Replacements in an antibody Fv modelled against 4-hydroxybenzoyl-CoA thioesterase

Target, 4-hydroxybenzoyl-CoA thioesterase from Planctomycetales: MPHFSTQRRVEFYETDMAGIVHFSNFFRYMEQAEHEFFRSLGLKISGKTAEGIEIGWPRVACQCDYRAPARYEEVITIDVTIIRQTTRSLTMSYVFSRDGKILASGEMTTVCCTMQEGALKAIEIPPSYLDRLPAVDFTGTSNNAP

Starting Fv, with VH and VL each numbered sequentially: VH: QVQLQQSDAELVKPGASVKISCKASGYNFTVFAMHWVKQKPEQGLEWIGYIKPDFGRTKYNEKFKGKATLTADKSSSTAYMQLNSLTSEDSAVYFCKMGVIGYWGQGTTLTVSS VL: DIVMTQSQKFMSTSLGNRVSVTCKASQNVVEFVAWFQQKPGQSPKTLIYSASTRFSGVPDRFTGSGSGTDFTLTINNVQSEDLAEYFCQQDFNTPYTFGGGTKLEIK

Predicted starting complex, target first:
Amino acid sequence: MPHFSTQRRVEFYETDMAGIVHFSNFFRYMEQAEHEFFRSLGLKISGKTAEGIEIGWPRVACQCDYRAPARYEEVITIDVTIIRQTTRSLTMSYVFSRDGKILASGEMTTVCCTMQEGALKAIEIPPSYLDRLPAVDFTGTSNNAP
Amino acid sequence: QVQLQQSDAELVKPGASVKISCKASGYNFTVFAMHWVKQKPEQGLEWIGYIKPDFGRTKYNEKFKGKATLTADKSSSTAYMQLNSLTSEDSAVYFCKMGVIGYWGQGTTLTVSS
Amino acid sequence: DIVMTQSQKFMSTSLGNRVSVTCKASQNVVEFVAWFQQKPGQSPKTLIYSASTRFSGVPDRFTGSGSGTDFTLTINNVQSEDLAEYFCQQDFNTPYTFGGGTKLEIK
């Protein structure tokens, strides 16, 4: 089972004249699904430390493989799963489907950062996030993180 | 719809152990930690700890380390709390709770009496 | 441990009035505060999380506000079914401590 599941309707401006979703919009669907997932855990992508310093999750890698077109007015199911977690990063998979058929699958890696005076600094994921995030492979706090 | 069904009230003697269950339905059991909360009559609520069911990872309020042991069975979507070396101070209502922003079980009353 | 203080243990009000229940954290908990309602003989029910977000099915007459150390649950247009005890809890750092509770009486 995925960690989170959501749906969205394909809007007209997301498609070409044939009513097919432009491939780049799948990355926007991933971002929206990530925000919804964090909200379901009582978290925000834009958070703060106790000192008032902004926390963000800049994206450092993304990919998407396409198997079938998504079309105007279709309702797409987006399944989100955390597949890797390090001390500072999360990698999530996104499976896009309609009526049980897979349309596309994607991955996105984000890094937990403070944002102060215009500068980004990677930090360890705070307990306020870690305690709420679903568990992943505990050996997955690996040295392979970006 | 989310439901957390706890086991029935228990009446036990000092020094015994008890195991309280919390059966979850209506959501993905592995996504949210199961939290446990103690409530004594005329006293506030105390957070005992949580268990993340997927790999059995736990975190405890230091006050309850050695008193409570949290486990989970993914195949039955059931979380358990075992309380050891019971005394009258352990007489309370115990709740399970889905995550930090989720639903509460109905509570299990534990009475420890000689 | 972060101490959550509800300075008013008892409050009394009339139907249709507005009442505010306060909660003060001993240190900055950002927005990681939840509010619960507990009616006599029942389990708690979640009203508010993340300081101001209503839980599913909670009437909009319940609102939460605050950040940092000072938090407020406001009940507008108090109804008879709002007779209950109200608890805050911080969920910023473990142990996730609760306030002592505020009992609302309706006259």

All structures and binding outcomes here come from computation rather than experiment.

Trial 1. Predicted binding with tyrosine in place of VL Asp91 is far worse than that of the parent, the starting Fv. This CDR-L3 aspartate forms a salt bridge and a backbone hydrogen bond with target Arg132. The variant has no reliable pose, plausibly because a bulky, neutral ring cannot pair with that charge.

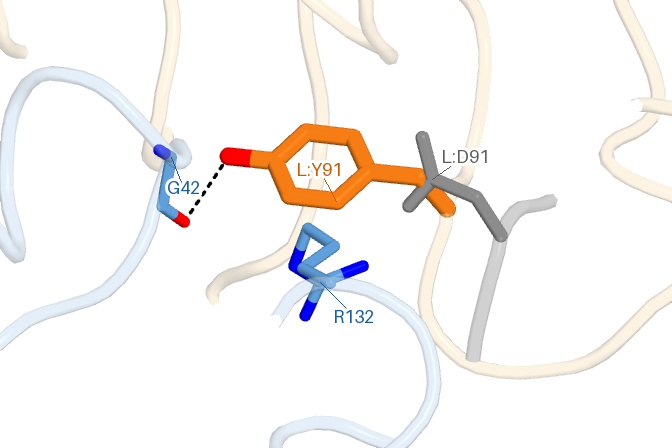
Tyrosine (orange) in place of VL Asp91 (gray), with target Gly42 and Arg132 (blue). Throughout, dashed lines are the polar contacts of just the one model drawn; the text counts only contacts that most of the models share.

Trial 2. Serine in place of VH Ile101 yields a looser predicted binder. The CDR-H3 isoleucine packs against target Leu41, whereas serine makes no lasting contact. Lost hydrophobic packing may be the cost, despite a new hydrogen bond from VH Asp54 to the target Ala135 backbone.

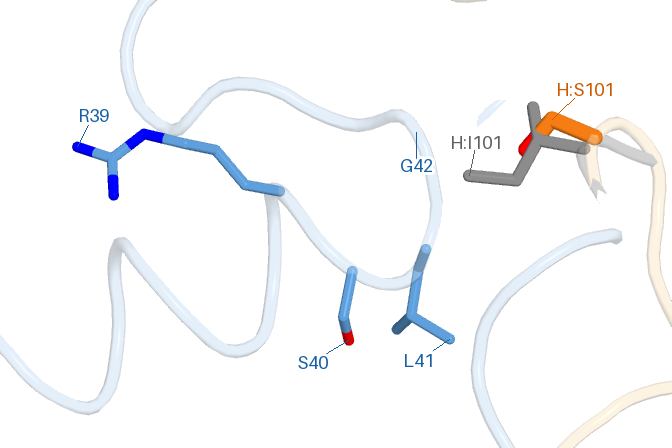
Serine in place of VH Ile101, with target Ser40, Leu41 and Gly42.

Trial 3. Arginine in place of VL Tyr96 hurts predicted binding. In CDR-L3, a hydrogen bond to target Asp131 gives way to packing and a salt bridge with the same residue. The contacts do not explain the loss, although VH Lys52 and Lys59 already adjoin Asp131, and another cation may fit poorly at this spot.

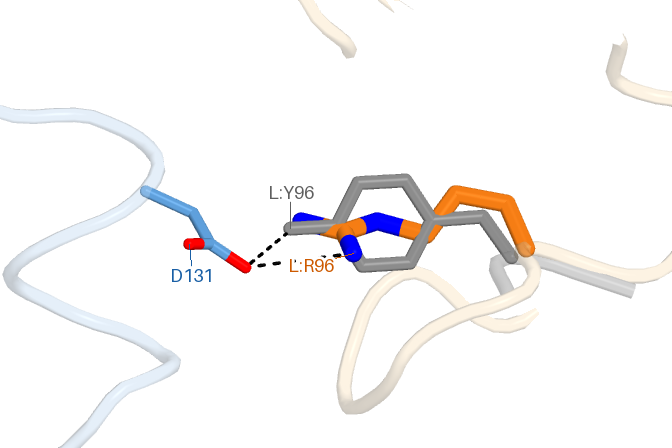
Arginine in place of VL Tyr96, with target Asp131.

Trial 4. With asparagine in place of VH Arg57 and glycine in place of VL Val30, the modelled grip stays about the same. Arg57 (CDR-H2) only grazes target residues 136–138, and Val30 (CDR-L1) residues 48–50. Asparagine brushes target Ala135, glycine makes no stable contact, and VL Asn28 loses its hydrogen bond to target Ala50. Both replaced residues appear peripheral, and the parent is retained.

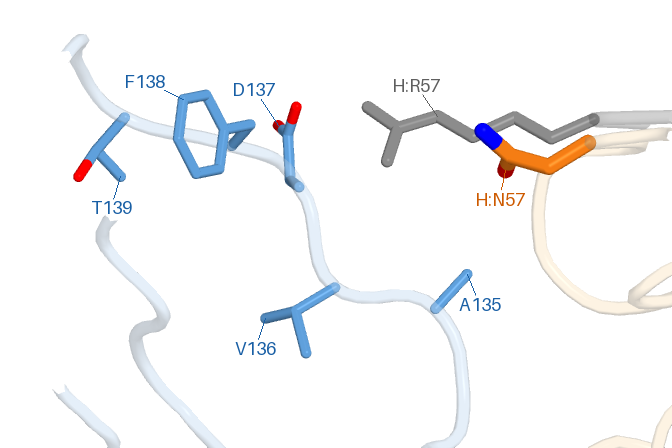
Asparagine in place of VH Arg57, with target Ala135 through Thr139.

Trial 5. Glutamate in place of VL Val30 produces much weaker predicted binding. Valine lies lightly against target Lys48, Thr49 and Ala50, and the variant cannot be placed with confidence, despite the nearby lysine. Since glycine is tolerated in trial 4, the added charge or length is a likelier cause than the missing valine.

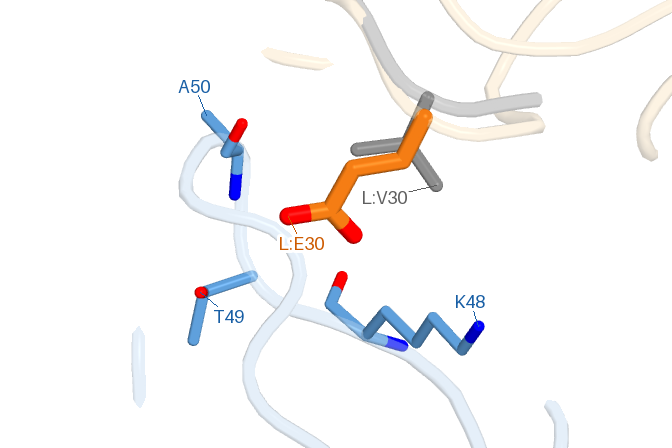
Glutamate in place of VL Val30, with target Lys48, Thr49 and Ala50.

Trial 6. The variant with tyrosine in place of VL Thr94 has far lower predicted affinity than the parent. The CDR-L3 threonine only skims target Asp131, yet the variant has no dependable pose. A rigid ring may be hard to accommodate among the side chains surrounding that aspartate.

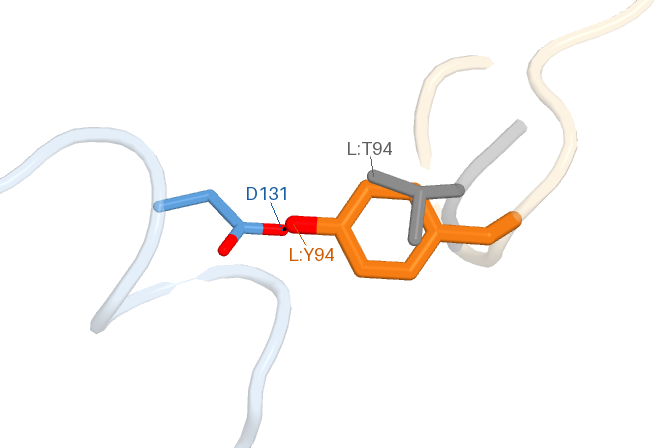
Tyrosine in place of VL Thr94, with target Asp131.

Trial 7. Predicted binding with leucine in place of VL Asn28 and tryptophan in place of VL Phe92 is far worse than the parent's. Asn28 (CDR-L1) hydrogen-bonds to the target Ala50 backbone, while Phe92 (CDR-L3) packs against target Ala50 and Ser128. No trustworthy pose emerges. Leucine's side chain cannot hydrogen-bond and tryptophan needs more room, so either could be responsible.

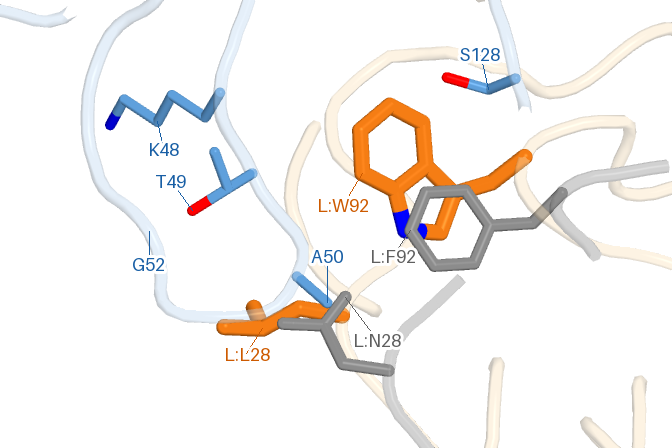
Leucine in place of VL Asn28 and tryptophan in place of VL Phe92, with target Lys48, Ala50 and Ser128.

Trial 8. Histidine in place of VH Tyr50 yields a looser binder in the model. The CDR-H2 tyrosine packs against target Asp131 and hydrogen-bonds to it; histidine hardly reaches it, probably because it is shorter. VH Ile101 also loses its packing with target Leu41.

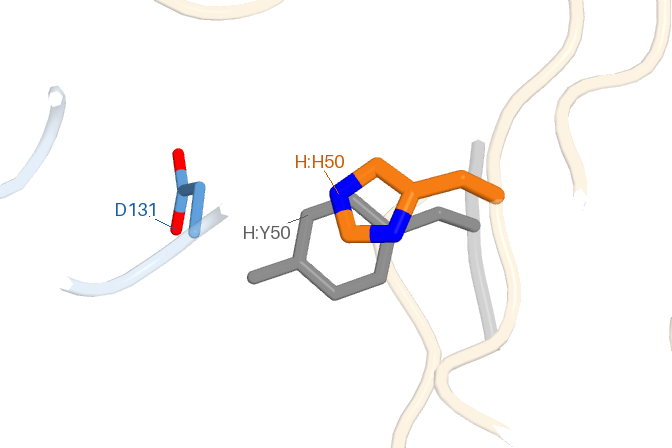
Histidine in place of VH Tyr50, with target Asp131.

Trial 9. Isoleucine in place of VL Phe32 greatly hurts predicted binding. The CDR-L1 ring rests against target Leu43, Ser128 and Arg132, whereas isoleucine only brushes the last two. Hydrophobicity alone seems insufficient: a flat aromatic face can span these residues and may interact favorably with the arginine's charge.

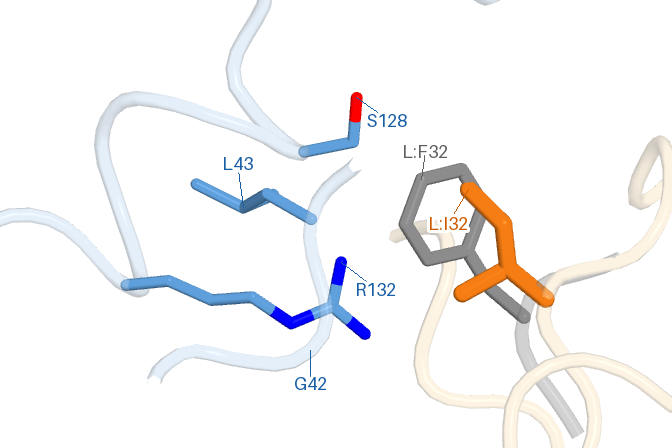
Isoleucine in place of VL Phe32, with target Leu43, Ser128 and Arg132.

Trial 10. With arginine in place of VL Thr94, the modelled grip tightens, and this variant becomes the parent. A glancing contact with target Asp131 becomes packing and a salt bridge, and VL Phe92 gains a backbone hydrogen bond with target Ser128. However, VH Lys59 loses its own bridge to Asp131, and VH Ile101 its packing with target Leu41. A flexible cation may reach the aspartate from here in a way that tyrosine cannot.

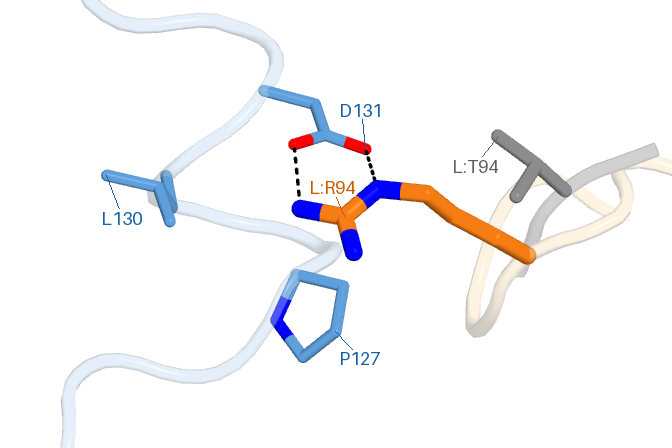
Arginine in place of VL Thr94, with target Pro127, Leu130 and Asp131.

Trial 11. Histidine in place of VH Gly99 produces tighter predicted binding and is carried forward. Glycine makes no persistent contact, whereas histidine packs against target Arg132, apparently filling unused space beside CDR-H3. VH Val31 and Phe32 also gain contacts along target residues 133–135, although VH Arg57 and VL Arg94 lose some packing.

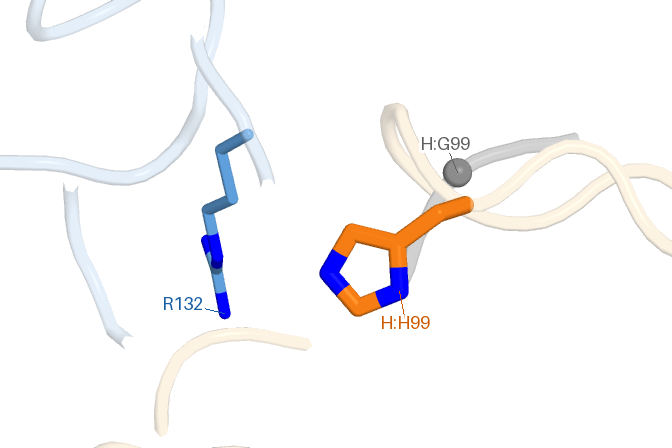
Histidine in place of VH Gly99, with target Arg132.

Trial 12. The variant with valine in place of VH Phe32 has much lower predicted affinity. In the parent, this CDR-H1 ring packs against target Leu41, Leu133 and Pro134. Valine, presumably too short for that hydrophobic patch, keeps none of these contacts, and VH Val31 loses its backbone hydrogen bond with target Ala135.

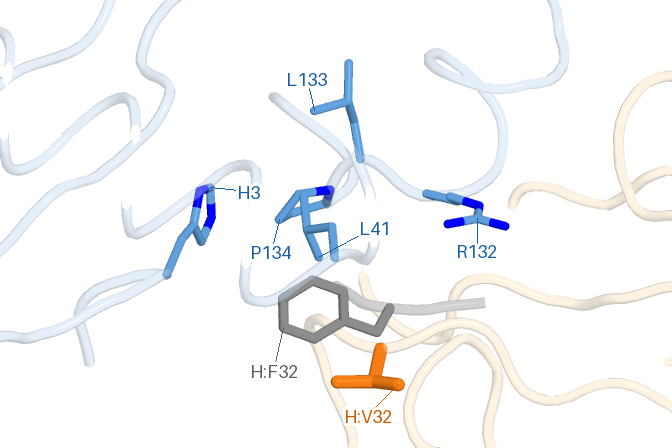
Valine in place of VH Phe32, with target Leu41, Leu133 and Pro134.

Trial 13. Predicted binding with threonine in place of both VH Ile101 and VL Arg94 is better than the parent's, and both replacements are kept. Ile101 by now only grazes target Ser40, so little may be sacrificed, although Thr101 makes no consistent contact. Restoring Thr94 removes a salt bridge to target Asp131, but VH Lys59 regains one. VH His99 and VH Asn28 gain hydrogen bonds to the backbones of target Leu41 and Pro2, respectively, while the contacts gained along residues 133–135 in trial 11 recede. Neither replacement can be credited alone.

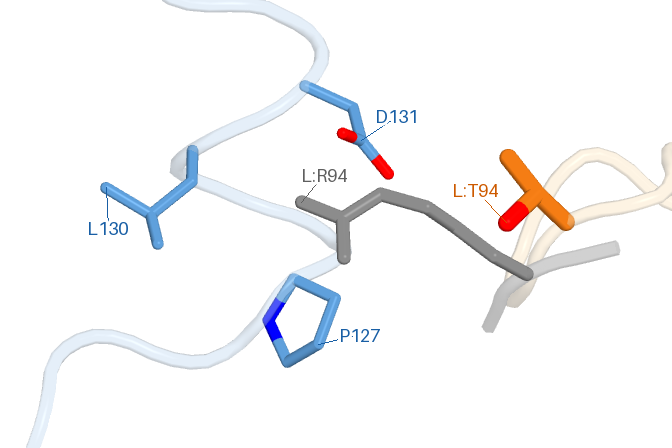
Threonine in place of VL Arg94, with target Pro127, Leu130 and Asp131.

Trial 14. Glutamine in place of VH Asn28, with glycine in place of VL Asn28, yields a far looser predicted binder. In CDR-H1, glutamine preserves the packing with target Met1 and the hydrogen bond to the Pro2 backbone. Glycine gives up the hydrogen bond and most of the contact with target Ala50. This points toward the VL replacement without isolating it, and the same bond disappears harmlessly in trial 4.

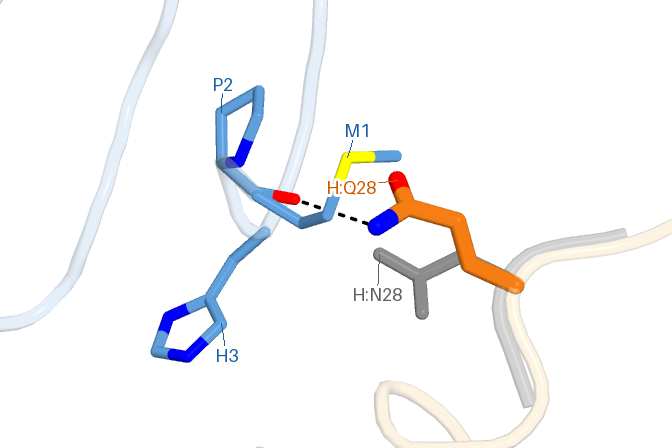
Glutamine in place of VH Asn28, with target Met1, Pro2 and His3.

The best design is that of trial 13, which differs from the start only by VH His99 and VH Thr101. It has a confidently modelled interface and far better predicted binding than the starting Fv.

Final Fv: VH: QVQLQQSDAELVKPGASVKISCKASGYNFTVFAMHWVKQKPEQGLEWIGYIKPDFGRTKYNEKFKGKATLTADKSSSTAYMQLNSLTSEDSAVYFCKMHVTGYWGQGTTLTVSS VL: DIVMTQSQKFMSTSLGNRVSVTCKASQNVVEFVAWFQQKPGQSPKTLIYSASTRFSGVPDRFTGSGSGTDFTLTINNVQSEDLAEYFCQQDFNTPYTFGGGTKLEIK

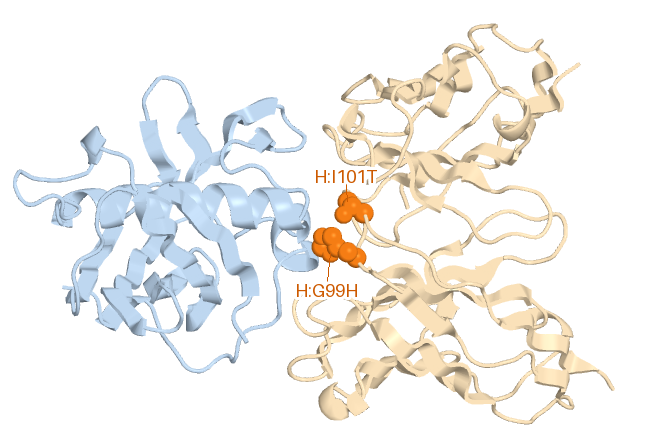
The final complex, with the target pale blue, the Fv pale orange and side chains differing from the start as orange spheres.

The predictions favor an interface centered on the target's helical Asp131 and Arg132. Asp131 is best served by tyrosine hydrogen bonds from VH 50 and VL 96 and by one cationic partner, finally VH Lys59. Arg132 favors aspartate at VL 91, phenylalanine at VL 32 and histidine at VH 99, which also reaches the target Leu41 backbone. Phenylalanine at VH 32 covers Leu41, and VL Asn28 and Phe92 are best retained beside target Ala50. Throughout the confidently posed start and finish, VH Lys52 and Phe55 hold the target stretch from 130 to 137, and VL Glu31 pairs with target Lys44, though none is varied.

The models disfavor shrinking the tested aromatic contacts, tyrosine at VL 91 or 94, glutamate at VL 30 and arginine at VL 96. A small polar residue at VH 101 is disfavored while isoleucine packs against Leu41, but appears acceptable once that contact has lapsed.